The target is acylphosphatase from Actinomycetes: MPAPTARPPLVTSRVRALVSGDVQGVGYRWFVRGLAAELGLAGSATNLPDGRVEVVLEGPDDAVAAAVTALTGPGAPGAPRDVDQQTEAPRGDADFRTG

The starting minibinder is: SLEELIAKLTLEEREEELLDFFRYAVEVAKRKLLERDKENGGLTDEEIIEELMKELRREIRSIFSLYGFSRDLADRYIARAREILRRV

The predicted pose of the binder on its target:
């Protein structure tokens, strides 16, 4: 008999997303901070020298997934075109920072 | 609480967050202006801009106060926002 397929415990996940497009100088980091606060996420939003915004999101798996979807959603300022994301090991961050 | 988070920020960090807020708020207002330009309303651009400025002024004053900045500074940003919308 296989082990019961229990739902995994509510999992903290961490995602690093590199957002391309017209996303700097348009309030994108403020948008992400508001999104993270709404969804109860920690992390950061940082303007990169190459014109992208690096977004790190950590928290409940479903909330992180929803936030990543919203990064290019209708509420996002500017013109985000692409998100290159990768999962990382959670760090236990409690706050959201911009840079 | 938001106030507790703000208290942890340096002055430079608060200034950077306010600039991000300002850019976001202005970008939202620009979208509304462009959408209003497509309406069958007969309002002039100036009338539409002043309607948008009613809410934007309130938001800027509220957020600047929350972050510990003066009404005078907020009013300078409000004037700047109006200038930006007039160029759209």
């Amino acid at each position: 008999m296989p082990a019961p397929t229990a739902r995994p415990p509510l999992v903290t996940s961490r995602v690093r997303a590199l957002v391309s497009g017209d996303v700097q100088g348009v309030g994108y980091r403020w948008f992400v901070r508001g999104l993270a606060a709404e969804l109860g996420l920690a992390g950061s939003a940082t303007n990169l020298p190459d014109g992208r915004v690096e977004v790190v999101l950590e928290g409940p798996d479903d909330a992180v997934a929803a936030a990543v979807t919203a990064l290019t959603g209708p509420g996002a300022p500017g013109a985000p075109r692409d998100v290159d994301q990768q999962t990382e090991a959670p760090r236990g961050d409690a706050d959201f920072r911009t840079g | 609480s938001l106030e507790e988070l703000i208290a942890k920020l340096t002055l430079e960090e608060r200034e950077e967050e306010l600039l991000d807020f300002f850019r976001y708020a202005v970008e939202v207002a620009k979208r509304k202006l462009l959408e209003r330009d497509k309406e069958n309303g007969g309002l002039t651009d100036e009338e539409i801009i002043e309607e948008l400025m009613k809410e934007l002024r309130r938001e800027i004053r509220s957020i600047f106060s929350l972050y510990g900045f003066s009404r005078d500074l907020a009013d300078r940003y409000i004037a700047r926002a109006r200038e930006i919308l007039r160029r759209v």

All structures and binding outcomes here are computer predictions, with none measured experimentally.

The first design carries the binder mutations E16→D + L18→I and gives a large predicted gain over the start. Both sit in helix 2. E16 has no lasting partner, whereas the shorter D16 forms a salt bridge with the target's R29. Position 18 makes no steady contact as either residue. The new charge pair is the likeliest explanation, though I18 may contribute indirectly. This design becomes the incumbent, on which further mutations are made.

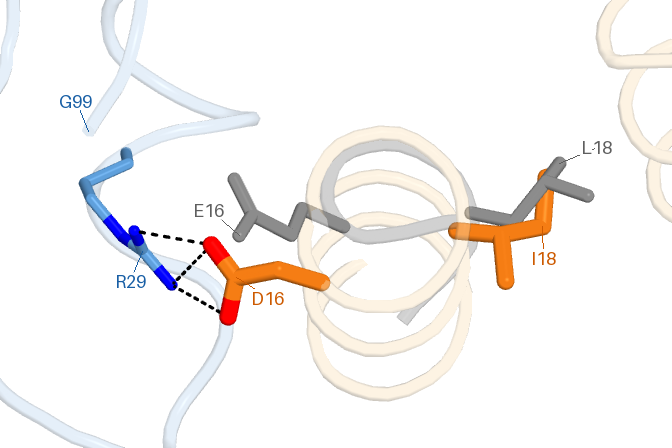
E16→D + L18→I beside target R29 and G99, with old side chains in gray, new ones in orange and target residues in blue. Each close-up shows one of several predicted models, with close polar atoms joined by dashes; the discussion ignores those that don't recur across predictions.

D16→N + R23→K is predicted to weaken binding greatly. In the incumbent, D16 pairs with target R29, and R23, also in helix 2, rests against target G25 and V26. The variant cannot be placed reliably on the target. Asparagine keeps aspartate's size but drops its charge, so a lost salt bridge is a plausible cause, although lysine may share the blame.

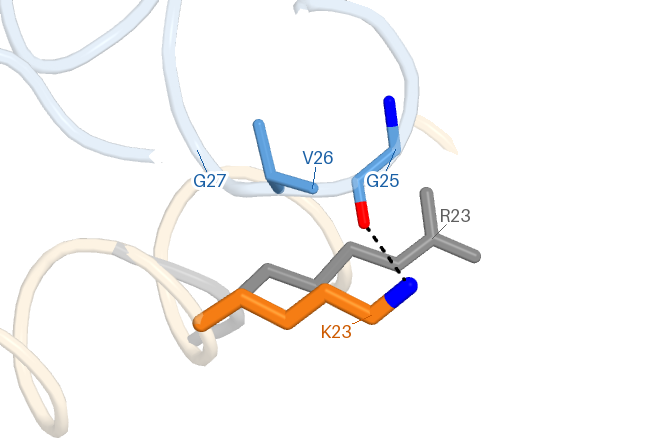
R23→K beside target G25, V26 and G27.

With L2→D + R31→F, the modelled interface deteriorates sharply. L2 in helix 1 only grazes target R33, while R31 in helix 2 hydrogen bonds to the backbone of target P74 and lies against G75. Phenylalanine cannot form that bond, and aspartate puts a charge in place of a hydrophobic group. With no dependable binding arrangement to inspect, the two effects cannot be separated.

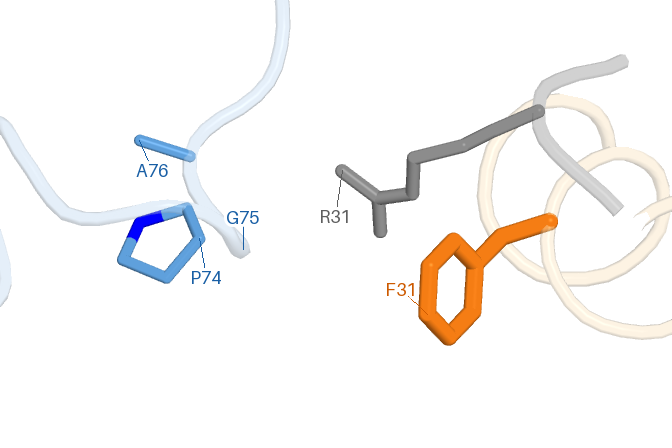
R31→F beside target P74, G75 and A76.

L5→Q + D16→Y brings a predicted loss. In helix 1, Q5 replaces leucine's faint contacts with hydrogen bonds to target R33 and the backbone of F96 and T98, plus packing against R97. Y16 gives up the salt bridge to target R29 for a hydrogen bond to N47, and binder E17 turns from target R33 and T98 toward R29 and W30. The added hydrogen bonds apparently do not make up for the disturbed charge pairs.

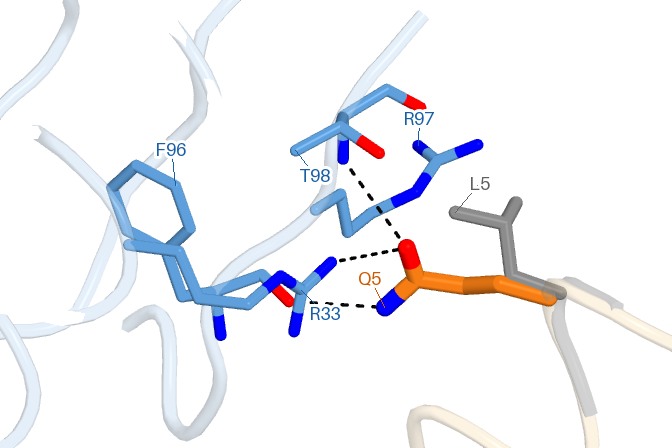
L5→Q beside target R33, F96, R97 and T98, with the old binder superimposed on the new pose.

D20→F + R31→K is computed to be highly unfavorable, leaving no trustworthy model of the complex. The incumbent's D20, in helix 2, nestles against target G27, R29 and W30, forming a salt bridge with R29 and hydrogen bonds to the backbone of R29 and W30. A phenyl ring supplies none of that polar chemistry and needs more room. The shorter lysine may also fail to reach target P74.

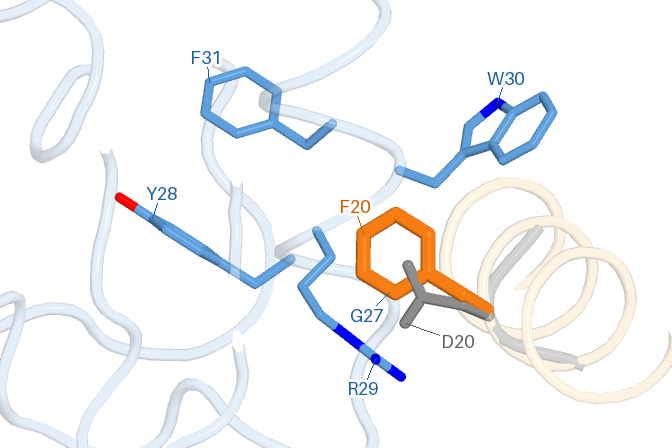
D20→F beside target G27 through F31, with the variant superimposed on the earlier design's pose.

L5→V + I63→V is predicted to strengthen binding. Where L5 brushes target R33, F96 and R97, V5 settles against D95. Position 63, in helix 3, touches target W30 before and after, and binder L2 now packs against target R33. The smaller side chains may let the helices seat more closely, but neither mutation is tested alone. Both pass into the new incumbent.

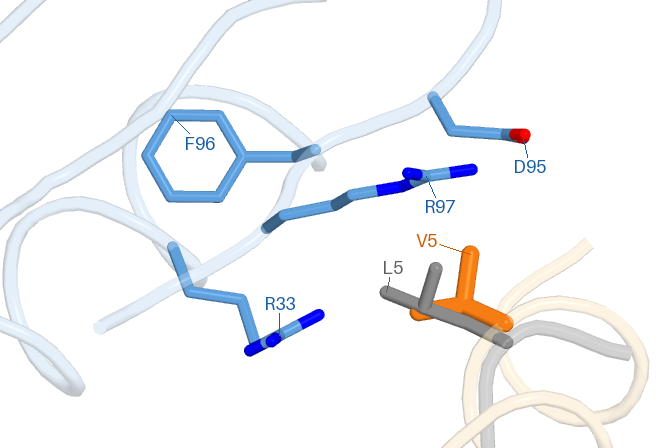
L5→V beside target R33, D95, F96 and R97.

A large predicted loss follows from V5→N + F21→N. In the incumbent, V5 meets target D95, and F21 in helix 2 lies against target W30. The variant's position on the target is uncertain. A small polar amide is a poor substitute for a phenyl ring next to tryptophan, and asparagine also tends to destabilize helices, which could matter at both sites.

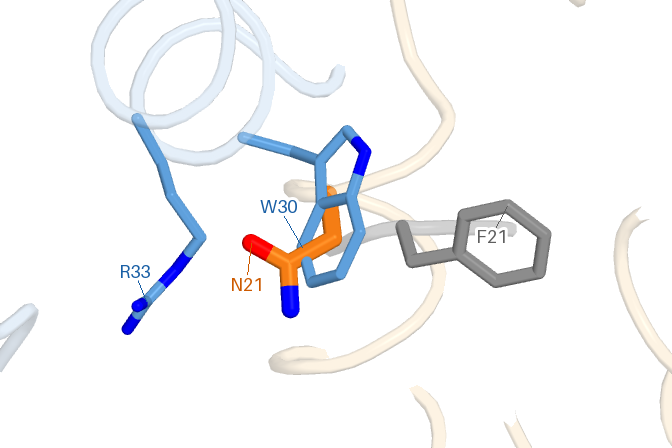
F21→N beside target W30 and R33, with the variant overlaid on the earlier design's pose.

V5→E + D20→E is predicted to weaken binding severely, and no convincing complex emerges. E20 keeps the charge that pairs with target R29, but its extra methylene may push the carboxylate out of register with the backbone of target W30. E5, meanwhile, puts an acid where valine touches the acidic target D95. Either could be responsible, so even a conservative substitution deserves suspicion.

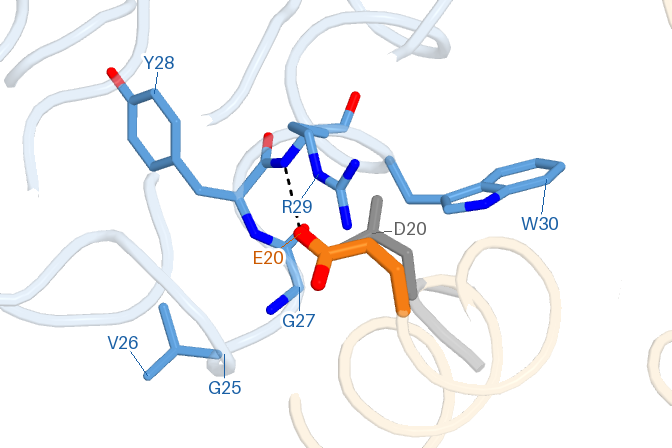
D20→E beside target G25 through W30.

The modelled interface deteriorates greatly with F21→V + R31→K. The incumbent uses F21 against target W30 and R31 to hydrogen bond with the backbone of target P74 and A76, while the variant has no reliable placement. Valine is hydrophobic but much smaller than phenylalanine, so it may leave the tryptophan poorly covered. Lysine's share of the loss remains unresolved.

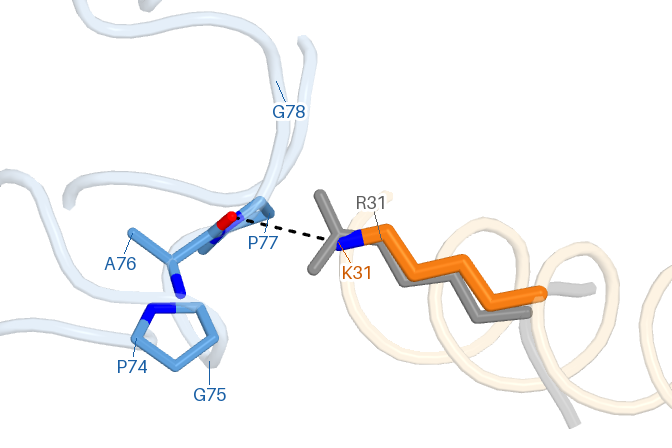
R31→K beside target P74 through G78.

R23→E + R31→I leaves predicted binding essentially unchanged, and the incumbent stays. E23 lies against target G25 and V26 just as arginine does, suggesting that the side chain's length matters more here than its charge. I31 loses the hydrogen bonds to target P74 and A76 and gains no steady contact. R31 thus appears dispensable in this setting, which shifts suspicion toward the accompanying mutations in the earlier designs that replace it.

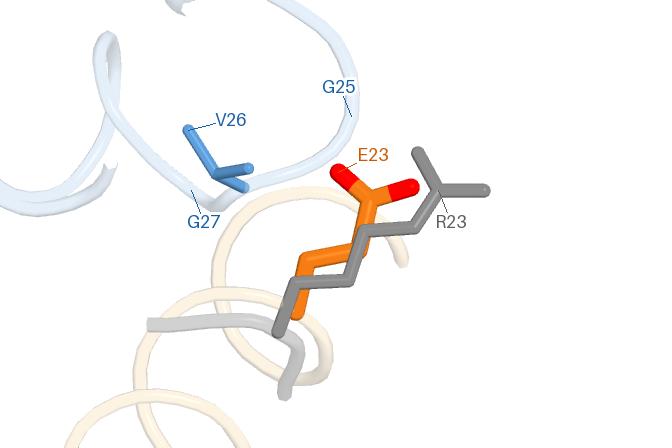
R23→E beside target G25, V26 and G27.

V5→Y + E17→D is computed to be strongly unfavorable. Y5 leaves target D95 to lie against R97 and hydrogen bond with T98. In helix 2, D17 keeps glutamate's hydrogen bond to target T98 but loses its salt bridge with R33. Packing also disappears between binder L2 and target R33, and between binder D20 and target W30. Aspartate may be too short at position 17, although it suits position 16, and the bulky tyrosine may displace its neighbors.

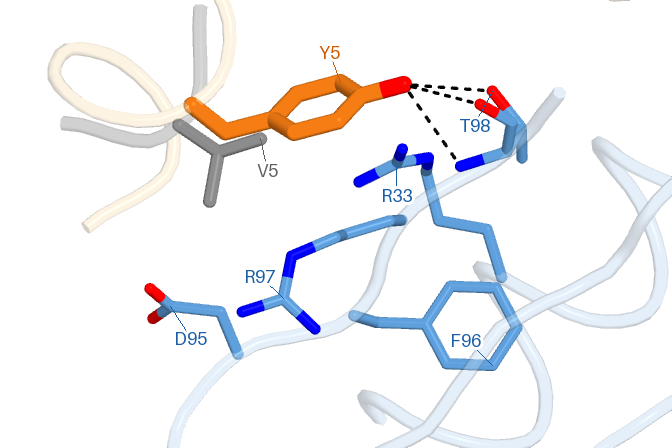
V5→Y beside target R33 and D95 through T98.

K8→E + R23→G results in a predicted loss. In helix 1, E8 turns a like-charge encounter with target R97 into a salt bridge, which would ordinarily help. G23, however, has no side chain to lay against target G25 and V26, and only skims V26 and G27. Lost packing and glycine's flexibility within a helix probably outweigh the new charge pair. Neither mutation is kept.

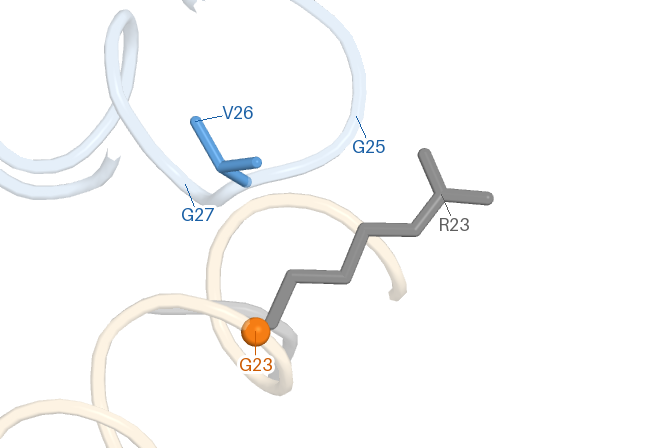
R23→G beside target G25, V26 and G27.

For V5→K + D20→F, the predicted loss is large, and the binder finds no well-defined position. Lysine could in principle pair with target D95, which valine touches, but F20 again removes the carboxylate that engages target R29 and the backbone of W30. The same outcome with a different companion mutation points toward D20→F as the main problem.

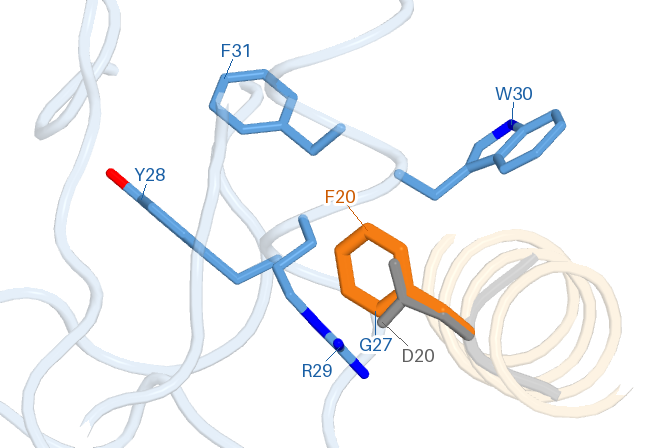
D20→F beside target G27 through F31, with the variant placed on the earlier design's pose.

With E27→F + D37→R, the modelled interface improves. Both lie in helix 2. E27 touches only target P77, whereas F27 spreads across G75, A76 and P77. Position 37 has no steady partner either way. Binder D20 gains a hydrogen bond to the backbone of target R29 but stops packing on W30, binder L2 loses its packing on target R33, and binder R31 loses its bond to target A76. A flat ring against a glycine- and proline-rich loop plausibly outweighs those costs. The incumbent takes on both mutations.

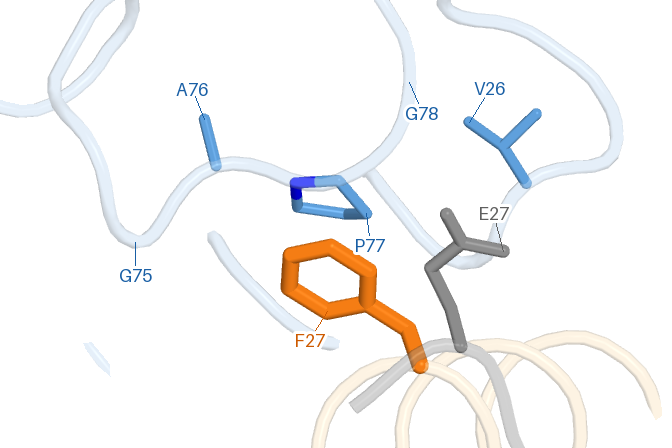
E27→F beside target V26 and G75 through G78.

R23→V + Y67→Q is predicted to weaken binding substantially. R23 now hydrogen bonds to the backbone of target G25 as well as resting on G25 and V26, while V23 touches V26 and G27 instead. In helix 3, Q67 loses tyrosine's contact with target W30, and binder F27 slips off target G75. Uncovering the tryptophan and shortening residue 23 could both contribute.

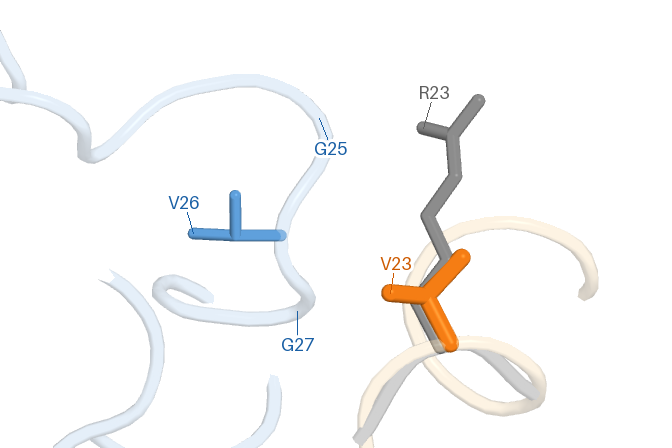
R23→V beside target G25, V26 and G27.

F21→W + Y67→F is computed to be very unfavorable. W21 still lies against target W30, but F67 makes only glancing contact with it. Binder L2 gains packing on the same tryptophan, and binder E17 gains hydrogen bonds to it, so the contacts do not readily explain a loss this large. The exact fit of the rings may matter more than aromatic character alone.

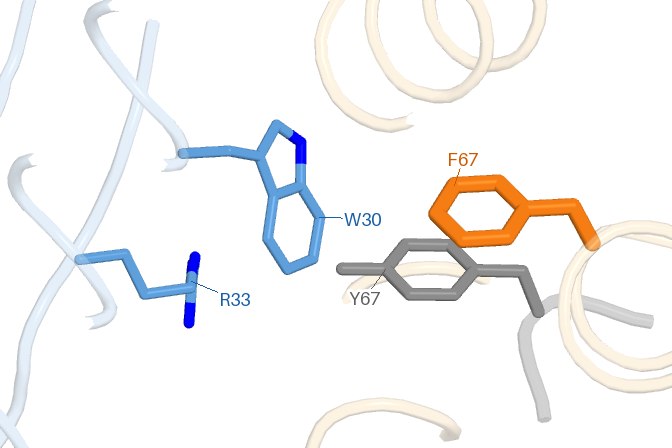
Y67→F beside target W30 and R33.

The best design overall carries E16→D + L18→I + L5→V + I63→V + E27→F + D37→R, with a confidently modelled interface and a large predicted gain over the start.

Its sequence is: SLEEVIAKLTLEEREDEILDFFRYAVFVAKRKLLERRKENGGLTDEEIIEELMKELRREIRSVFSLYGFSRDLADRYIARAREILRRV

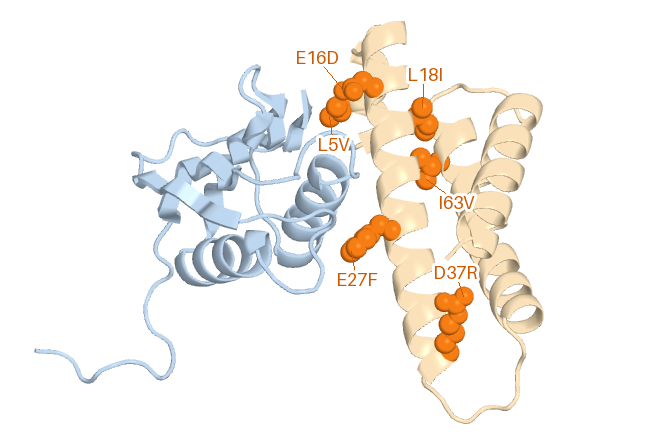
The final complex, with the target in pale blue, the binder in pale orange and side chains that differ from the start as orange spheres.

The predictions favor a binder whose helix 2 presents acids of the appropriate length to the target's arginines. Aspartates at binder positions 16 and 20 pair with target R29, and glutamate at 17 reaches target R33 and T98. Binder D20 also hydrogen bonds to the backbone of target G27, R29 and W30. Beside these acids, the predictions favor aromatic rings: binder F21 and Y67 against target W30, and binder F27 across the target's G75 to P77 loop. Binder Y24, never varied, spans both patches.

At the edges, the favored combination has valines at binder positions 5 and 63 and a long side chain at 23 against target G25 and V26. Reversing the charge at 23 while giving up the hydrogen bonds of binder R31 is tolerated. Because the mutations come in pairs, each warning is an inference, but the predictions argue against removing the charge at 16, shortening 17, enlarging 20, trimming 23, or replacing F21 and Y67, even with other aromatic residues.